Antibody variants against the MazF transcriptional modulator from Cyanophyceae

Target, MazF: MPLSKLTYRRGEIRWVRLDPTEGAEAKKTRPCLIVQNDTMNQYGLLTIVMPLRPGSKQAPYAVNIQASSQNGLDKERFIDVGQIRAVDGQRILGLLGVLEPS

Starting antibody Fv, with heavy (H:) and light (L:) chains each numbered sequentially: VH: EVKLLESGGGLVKPGGSLKLSCTASGIDFSHYSMSWVRQIPEKRLEWVASITYAGKAWYPDSVAGRFTISRDNVRNILYLQMSSLRSEDTALYYCARSPQFDYWGQGTLVTVSS VL: DIVMTQAAFSNPVTLGTSASISCRSTKSLVNSFGIILLYWYLQKPGQSPQLLIYQGSYLFSGVPNRFSSSGSGTDFTLRISRVEAEDVGVYYCAQGFQDPFTFGGGTKLEIK

Predicted starting complex, target first:
Amino acid sequence: MPLSKLTYRRGEIRWVRLDPTEGAEAKKTRPCLIVQNDTMNQYGLLTIVMPLRPGSKQAPYAVNIQASSQNGLDKERFIDVGQIRAVDGQRILGLLGVLEPS
Amino acid sequence: EVKLLESGGGLVKPGGSLKLSCTASGIDFSHYSMSWVRQIPEKRLEWVASITYAGKAWYPDSVAGRFTISRDNVRNILYLQMSSLRSEDTALYYCARSPQFDYWGQGTLVTVSS
Amino acid sequence: DIVMTQAAFSNPVTLGTSASISCRSTKSLVNSFGIILLYWYLQKPGQSPQLLIYQGSYLFSGVPNRFSSSGSGTDFTLRISRVEAEDVGVYYCAQGFQDPFTFGGGTKLEIK
């Protein structure tokens, strides 16, 4: 399929329905950054996301993100690069925004 | 089917106040950012307010301090409280789904005139 | 603020021929992920705007594939192949790259 038909793209912040961690279903949608390249997003059944966790983290492996109208976040959040998750593309829900250049 | 319906427009004198409403159906309203965009009849479109799913709001300088966007996620209603209205605020006011403005209402007309 | 510039009118076109509408921004609209934060809207006479193209080149759901968009970060072109009578209206480009969100002045498409 051509790239112009993508449902979700690398660099988007979307609501993502995450799996339960302990067996009991705790269906929570959370803001996540799509980090998989768009060729894989178009042809793959899975994509790769990083959850945007509330607050900030002062660590070399963390990226802090301020809320903006472009990214659609309600408050400061951080990405912990060790929290990469592969998810089924069907779990990728509504668009919150797009990560801005800074 | 997504439907956005604005109401509350009308004639108001300069310095006056007005509150617009937008009812939403056919979308998961509580998970989307929403915006107000206005249009002067023979002129351009102008963004005037946005609000995130959880209530954080953003405004351009032209209306900051005079307009307040809010939302009721239980009733699926978006609001715009306008104060200190000026003649240049005369426009057709649309609600639209952010960030891409992929759905728009039909607009409600606000006329600020003495 | 990022200024979006469009000519107010396109040359009138004959039904069934192609049309092009230009848009220029004062700043590149490409983010670090390569997403072009440019949008195209059509406002038909008496109607509210409707989204045609998002993020530079993607067709919104239900938009005919005779619409396409291309651009180099500051210069963008909306193309309409085989113009139909229902394509009459004002075409707006807009940017979502930085606050405030801004629209071009609109380009009116007319049929000969």
């Amino acid at each position: 399929m051509p790239l112009s038909k993508l449902t979700y793209r690398r660099g988007e912040i979307r609501w993502v329905r995450l799996d339960p961690t302990e067996g009991a279903e705790a269906k929570k949608t959370r803001p996540c950054l799509i980090v998989q390249n768009d060729t894989m997003n178009q042809y793959g059944l899975l994509t790769i996301v990083m959850p945007l966790r509330p607050g900030s983290k002062q660590a070399p492996y963390a990226v802090n993100i301020q809320a903006s109208s472009q990214n659609g976040l309600d408050k400061e959040r951080f990405i912990d690069v060790g929290q990469i998750r592969a998810v089924d593309g069907q779990r990728i829900l509504g668009l919150l925004g797009v990560l801005e250049p800074s | 089917e997504v439907k956005l319906l604005e109401s509350g427009g009308g004639l108001v004198k300069p310095g006056g106040s007005l509150k617009l409403s937008c009812t939403a159906s056919g979308i998961d309203f509580s998970h989307y950012s929403m915006s107000w965009v206005r249009q002067i009849p023979e002129k351009r479109l102008e963004w005037v307010a946005s609000i995130t799913y959880a209530g954080k709001a953003w405004y351009p300088d032209s209306v900051a301090g005079r307009f307040t966007i809010s939302r009721d996620n239980v009733r699926n209603i978006l609001y715009l409280q306008m104060s200190s209205l000026r003649s240049e605020d005369t426009a057709l006011y649309y609600c639209a789904r952010s960030p891409q403005f992929d759905y728009w209402g039909q607009g409600t007309l606000v006329t600020v005139s003495s | 603020d990022i200024v979006m510039t469009q000519a107010a009118f396109s040359n009138p076109v004959t039904l069934g021929t192609s049309a092009s509408i230009s848009c220029r921004s004062t700043k590149s609209l490409v983010n670090s992920f390569g997403i072009i934060l440019l949008y195209w809207y059509l406002q038909k006479p008496g109607q509210s705007p409707q989204l045609l193209i998002y993020q530079g080149s993607y067709l919104f759901s239900g938009v005919p594939n005779r619409f396409s968009s291309s651009g180099s970060g500051t210069d963008f072109t909306l193309r309409i192949s085989r113009v139909e009578a229902e394509d009459v209206g004002v075409y707006y480009c807009a940017q979502g790259f930085q606050d405030p969100f801004t629209f071009g002045g609109g380009t009116k498409l007319e049929i000969k």

All structures and binding effects here are computed estimates, untested by experiment.

H:p.Ala54Gly: keep or toss, binding-wise? Keep; predicted binding improves, and this becomes the running best. H:Ala54 rests against the target's Asp74, which glycine only grazes, while L:Ile35 gains contact with the target's Arg9. Losing the methyl group may let the loop settle more comfortably, though the contacts alone do not explain the gain.

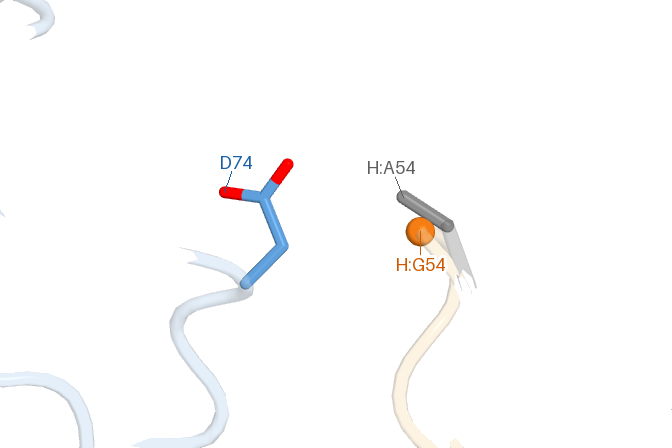
H:p.Ala54Gly beside target Asp74, with the old side chain gray, the new one orange and target residues blue. Each close-up shows one of several predicted models, with close polar atoms joined by dashes; the description keeps to bonds found in a majority of the models.

Does H:p.Tyr53Ser/H:p.Pro99Glu compromise recognition of the target? Yes, severely in the prediction, which finds no reliable binding arrangement. H:Tyr53 normally lies against target Trp15 and Leu96 and hydrogen-bonds to Asp74, while H:Pro99 meets Leu95 and Leu96. A small serine and a charged glutamate probably both suit this greasy patch poorly. The running best stands.

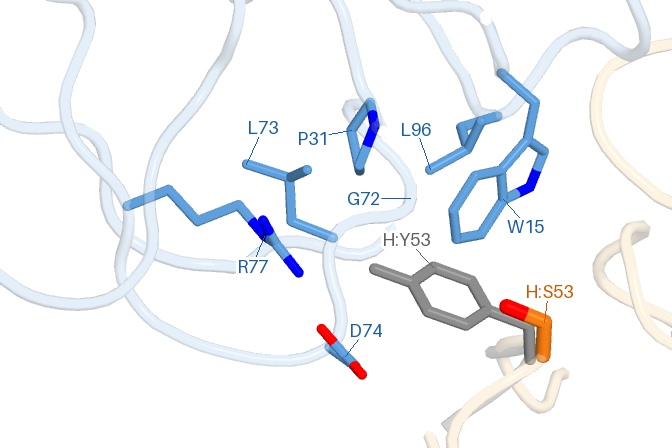
H:p.Tyr53Ser among target residues including Trp15, Asp74 and Leu96.

How does H:p.Ser30Asp/H:p.Thr52Asn/L:p.Phe101Tyr affect how well the binder recognizes the target? Predicted recognition improves, and all three mutations carry forward. H:Thr52 simply touches target Gly72 and Asp74, whereas asparagine hydrogen-bonds to the backbone of Leu73 and Asp74. L:Tyr101 bonds to target Ser69, where phenylalanine had no lasting contact. H:30 stays clear of the target. The added hydrogen bonds plausibly help, but no mutation is tested alone.

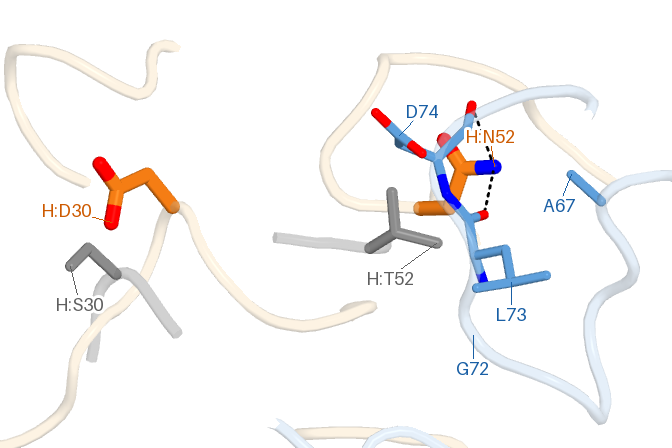
H:p.Ser30Asp/H:p.Thr52Asn with target Ala67, Gly72, Leu73 and Asp74.

Is H:p.His31Met/H:p.Trp58Phe/L:p.Phe97Leu likely to gain or lose affinity? It is predicted to gain, becoming the running best. Each new residue keeps its predecessor's partners: H:Met31 meets target Trp15, H:Phe58 covers Ala67 through Ser69, and L:Leu97 brushes Gln70. Nearby, H:Asn52 shifts a backbone hydrogen bond from target Asp74 to Ser68. The smaller ring at H:58 may allow this, but the source of the gain is unclear.

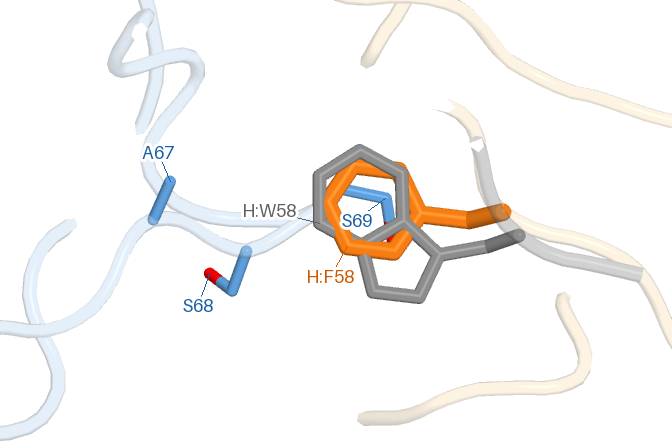
H:p.Trp58Phe beside target Ala67, Ser68 and Ser69.

What does H:p.Tyr32Trp/H:p.Phe58Met/L:p.Phe33Lys do to affinity? It lowers predicted affinity sharply, leaving no dependable model of the complex, and is dropped. Three aromatic contacts change together: H:Tyr32 with target Trp15, Gly94 and Leu95; H:Phe58 with Ala67 through Ser69; and L:Phe33 with Arg10, Gly11 and Leu99. Tryptophan might crowd its site, methionine lacks a flat face, and lysine brings positive charge near Arg10. Any could be responsible.

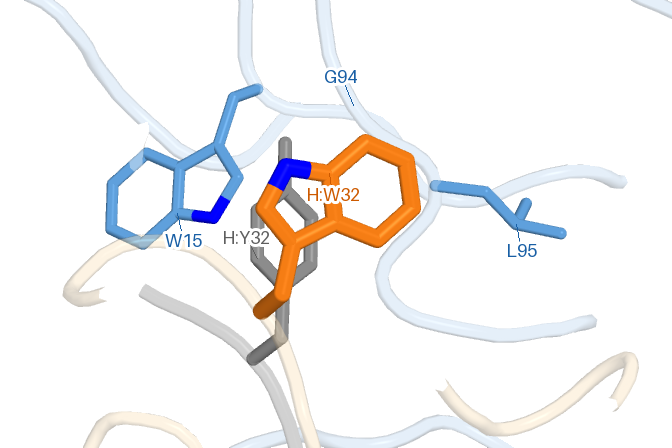
H:p.Tyr32Trp with target Trp15, Gly94 and Leu95.

L:p.Phe33Tyr: keep or toss? Either; predicted binding is essentially unaffected, so the running best retains phenylalanine. Tyrosine preserves the contacts with target Arg10, Gly11 and Leu99 and also reaches Pro101, while H:Pro99 loses target Gly97. The ring seems to do the work, with the hydroxyl merely tolerated.

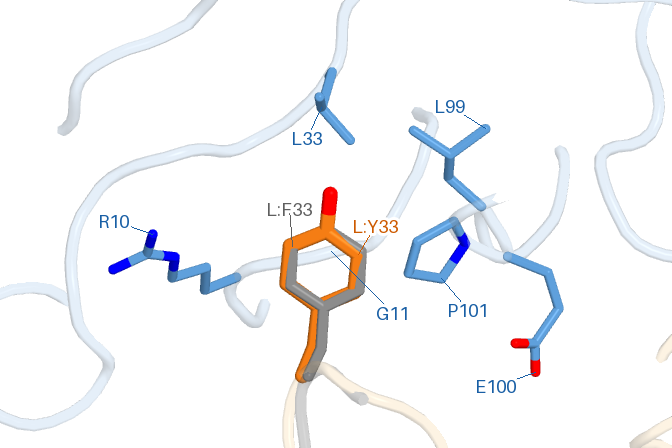
L:p.Phe33Tyr among target residues including Arg10, Gly11, Leu99 and Pro101.

Does H:p.Asn52Phe/H:p.Phe58Tyr compromise recognition? Yes, predicted recognition falls steeply, and the pair is discarded. H:Phe52 touches target Ser68, Ser69 and Gly72 but cannot reproduce asparagine's bonds to the Ser68 and Leu73 backbone. H:Tyr58 gains a backbone bond to target Ser69 but leaves Ala67. H:Tyr32 also loses target Trp15 and Leu95, suggesting that the added bulk displaces neighboring loops.

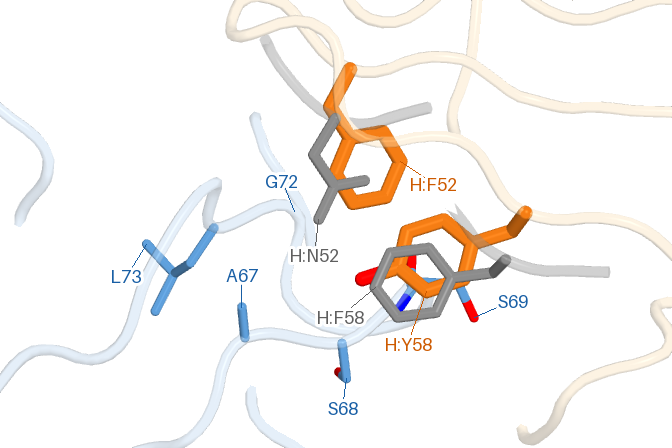
H:p.Asn52Phe/H:p.Phe58Tyr with target Ala67, Ser68, Ser69, Gly72 and Leu73.

Can you explain the effect of H:p.Asn52Met on recognition? Recognition suffers in the model, so asparagine stays. Methionine touches target Ser69, Gly72, Leu73 and Asp74, but the backbone hydrogen bonds vanish, and H:Tyr32 again loses Trp15 and Leu95. This single mutation suggests that a compact amide serves H:52 better than broader nonpolar contact.

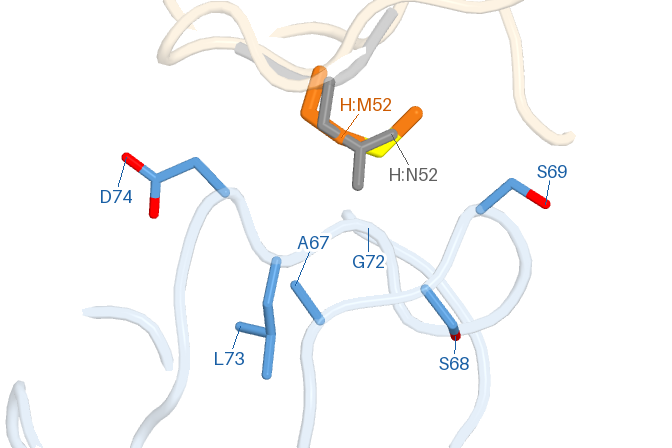
H:p.Asn52Met beside the target loop spanning Ala67 to Asp74.

Would L:p.Ser32Gln/L:p.Gly34Arg gain or lose affinity? Likely neither; predicted affinity holds, and the running best is unchanged. L:Gln32 bonds to the backbone of target Glu100 and leans on Pro101, which serine hardly reached. L:Arg34, like glycine, only skims target Arg9, and L:Ile35 loses Gly11. New contacts at this edge may be too exposed to add much.

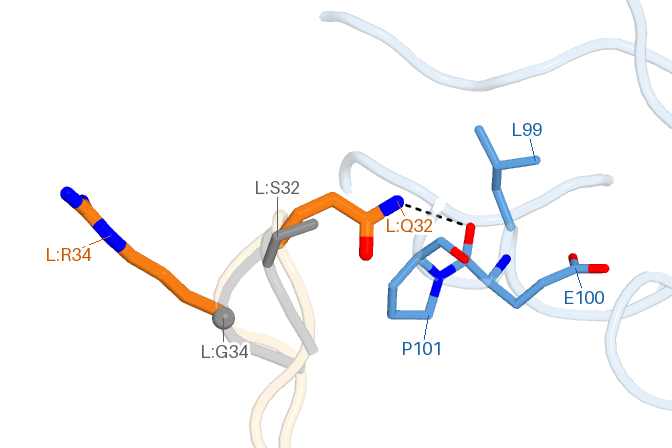
L:p.Ser32Gln/L:p.Gly34Arg with target Leu99, Glu100 and Pro101.

What does H:p.Asn52Thr/H:p.Phe58Trp do to affinity? It lowers predicted affinity, so these starting residues are not restored. Tryptophan covers the same target stretch as phenylalanine, Ala67 through Ser69, but threonine keeps only Gly72 and forfeits the backbone bonds. That fits a preference for asparagine at H:52, although the larger ring may contribute.

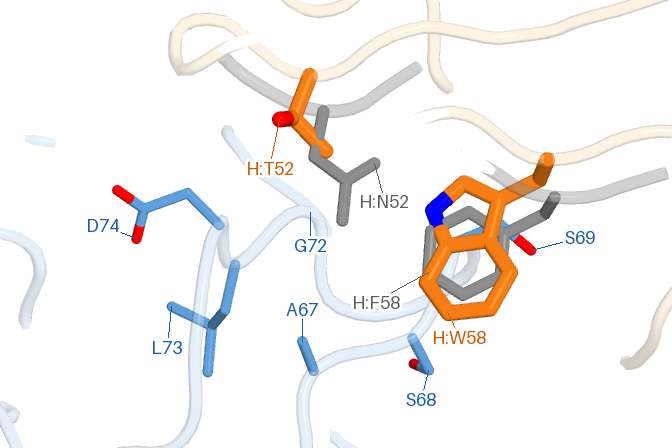
H:p.Asn52Thr/H:p.Phe58Trp beside the target loop spanning Ala67 to Asp74.

H:p.Ser50Gln/H:p.Lys56Asn: keep or toss? Keep; modeled binding improves, giving a new running best. H:Ser50 scarcely reaches target Ser69, whereas the longer glutamine contacts it and bonds to its backbone. H:Asn56 trades lysine's contact with target Ala67 for a backbone bond to Asp74. Both amides appear to suit this loop's exposed backbone, though their contributions cannot be separated.

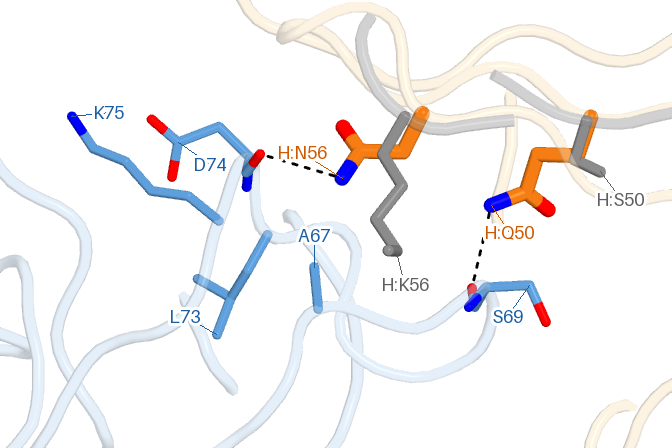
H:p.Ser50Gln/H:p.Lys56Asn with target residues including Ala67, Ser69 and Asp74.

Does H:p.Ser33Thr compromise recognition? Yes, predicted recognition weakens, and serine stays. Neither residue makes much contact: serine grazes target Gly72, and threonine grazes Leu96. However, H:Asn52 loses target Gly72 and its bond to Ser68, and H:Gln50 loosens against Ser69. The extra methyl group probably disturbs these neighbors.

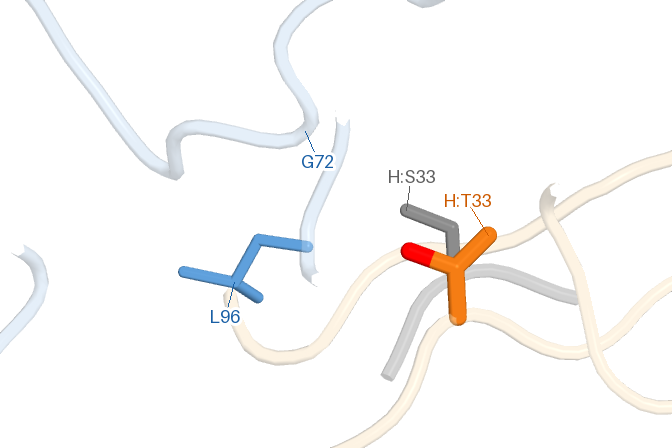
H:p.Ser33Thr with target Gly72 and Leu96.

How does H:p.Phe58Ile/L:p.Phe33Tyr/L:p.Leu37Ile affect recognition? Predicted recognition suffers greatly, with no trustworthy bound structure, and the variant is dropped. L:Tyr33 was tolerated alone earlier, so suspicion falls on the isoleucines. One removes the H:58 ring from target Ser68 and Ser69. The other alters L:37, which only brushes target Val98 but might support the surrounding loop.

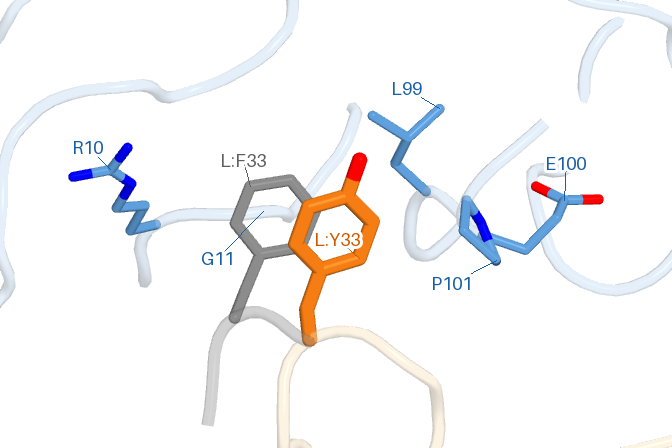
L:p.Phe33Tyr among target residues including Arg10, Gly11 and Leu99.

Is L:p.Asn31Phe/L:p.Gln98Glu/L:p.Tyr101Met likely to gain or lose affinity? It is predicted to lose, and is set aside. L:Phe31 spreads over target Val98 through Pro101, where asparagine made little contact, and L:98 remains marginal to Gln70. L:Met101 gives up tyrosine's contacts and hydrogen bonds with target Ser69 and Gln70, while H:Asn56 releases Asp74. The new nonpolar contact apparently fails to repay these losses.

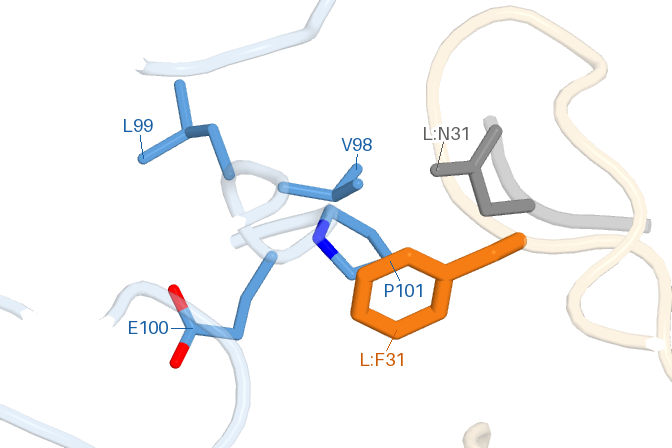
L:p.Asn31Phe with target Val98, Leu99, Glu100 and Pro101.

What does H:p.Tyr53Leu/L:p.Tyr58Phe/L:p.Leu97Ser do to affinity? It greatly lowers predicted affinity, leaving the running best in place. H:Leu53 still touches target Trp15, Asp74 and Leu96 but loses Leu73 and the hydrogen bond to Asp74. L:Phe58 keeps target Arg9 but loses Leu3 and Leu6, while L:97 remains peripheral. Either tyrosine, or both, may be needed for its reach and hydroxyl.

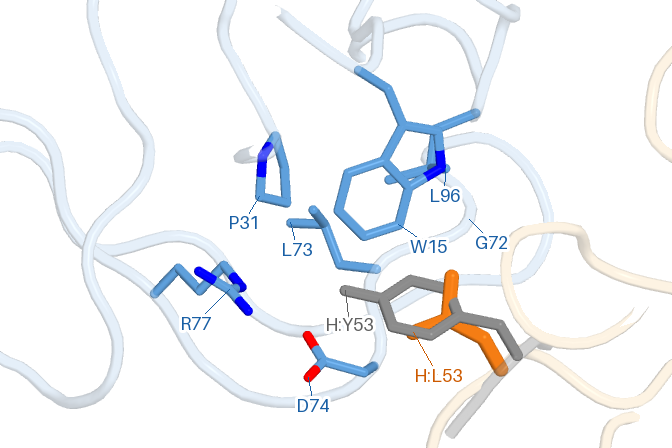
H:p.Tyr53Leu among target residues including Trp15, Leu73, Asp74 and Leu96.

H:p.Gln50Ser/H:p.Gln100Thr/L:p.Tyr101Phe: keep or toss? Toss; computed binding worsens. H:Ser50 falls short of target Ser69, and H:Thr100 largely withdraws from Leu95. L:Phe101 still touches target Ser69 but, lacking a hydroxyl, loses the bonds to Ser69 and Gln70. A weaker hold on this loop is a plausible cause, though no single mutation can be blamed.

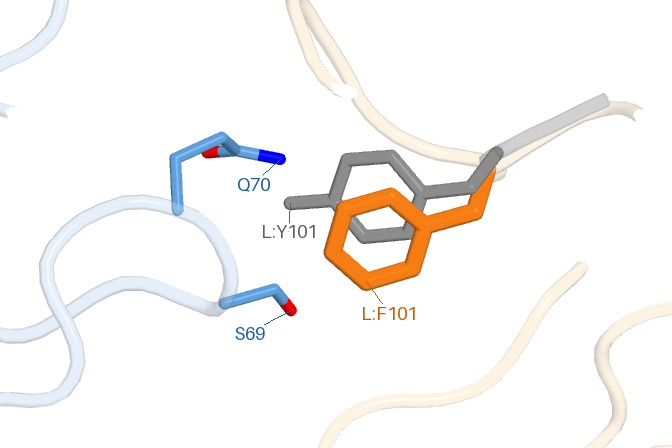
L:p.Tyr101Phe with target Ser69 and Gln70.

Does H:p.Asn52Ser/H:p.Phe58Glu/L:p.Tyr58Trp compromise recognition? Yes, heavily in the prediction, and the variant is rejected. H:Ser52 loses the backbone bonds to target Ser68 and Leu73, H:Glu58 keeps only Ser69, and L:Trp58 keeps Leu6 but loses Leu3 and Arg9. Contact thins in two separate regions, which probably explains the size of the drop.

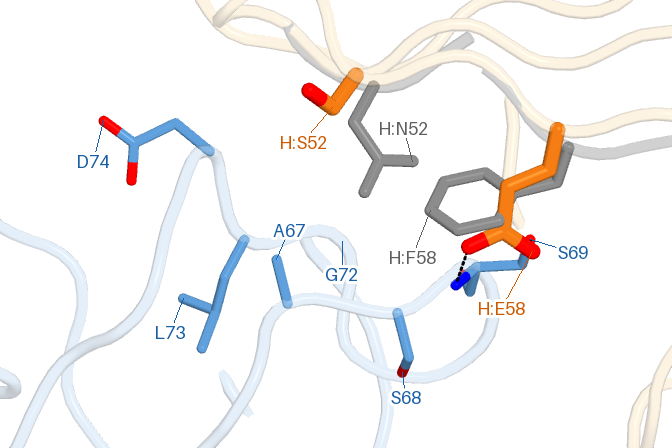
H:p.Asn52Ser/H:p.Phe58Glu beside the target loop spanning Ala67 to Asp74.

The best design overall is the running best established by H:p.Ser50Gln/H:p.Lys56Asn. It also carries H:p.Ser30Asp/H:p.His31Met/H:p.Thr52Asn/H:p.Ala54Gly/H:p.Trp58Phe/L:p.Phe97Leu/L:p.Phe101Tyr, and is predicted to bind far better than the start, through a confidently modeled interface.

Final sequence: VH: EVKLLESGGGLVKPGGSLKLSCTASGIDFDMYSMSWVRQIPEKRLEWVAQINYGGNAFYPDSVAGRFTISRDNVRNILYLQMSSLRSEDTALYYCARSPQFDYWGQGTLVTVSS VL: DIVMTQAAFSNPVTLGTSASISCRSTKSLVNSFGIILLYWYLQKPGQSPQLLIYQGSYLFSGVPNRFSSSGSGTDFTLRISRVEAEDVGVYYCAQGLQDPYTFGGGTKLEIK

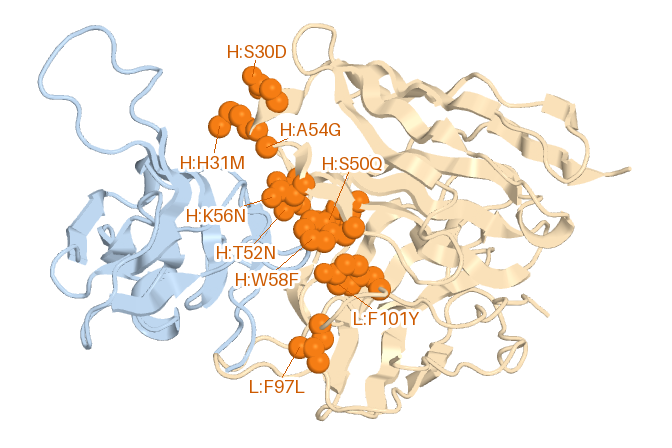
The final complex, with the target pale blue, the binder pale orange and side chains differing from the start as orange spheres.

The predictions favor hydrogen-bonding side chains along the target's Ser68 to Asp74 loop: asparagine at H:52 and H:56, glutamine at H:50 and tyrosine at L:101. They also favor phenylalanine against this loop at H:58, and small residues nearby, serine at H:33 and glycine at H:54.

Over the target's Trp15, Leu95 and Leu96, the favored design keeps H:Met31, H:Tyr32, H:Tyr53, H:Pro99 and H:Gln100. Around target Leu3 to Glu12, it keeps L:Tyr58, L:Ile35, hydrogen-bonding L:Gln55 and a ring at L:33, where phenylalanine and tyrosine fare alike. Most of these preferences rest on combined mutations or modeled contacts rather than isolated tests.

The predictions argue against trading the amide at H:52 for nonpolar bulk, branching at H:33, and replacing interface rings with small, aliphatic or charged side chains. Extra contact near target Pro101 brings no evident benefit.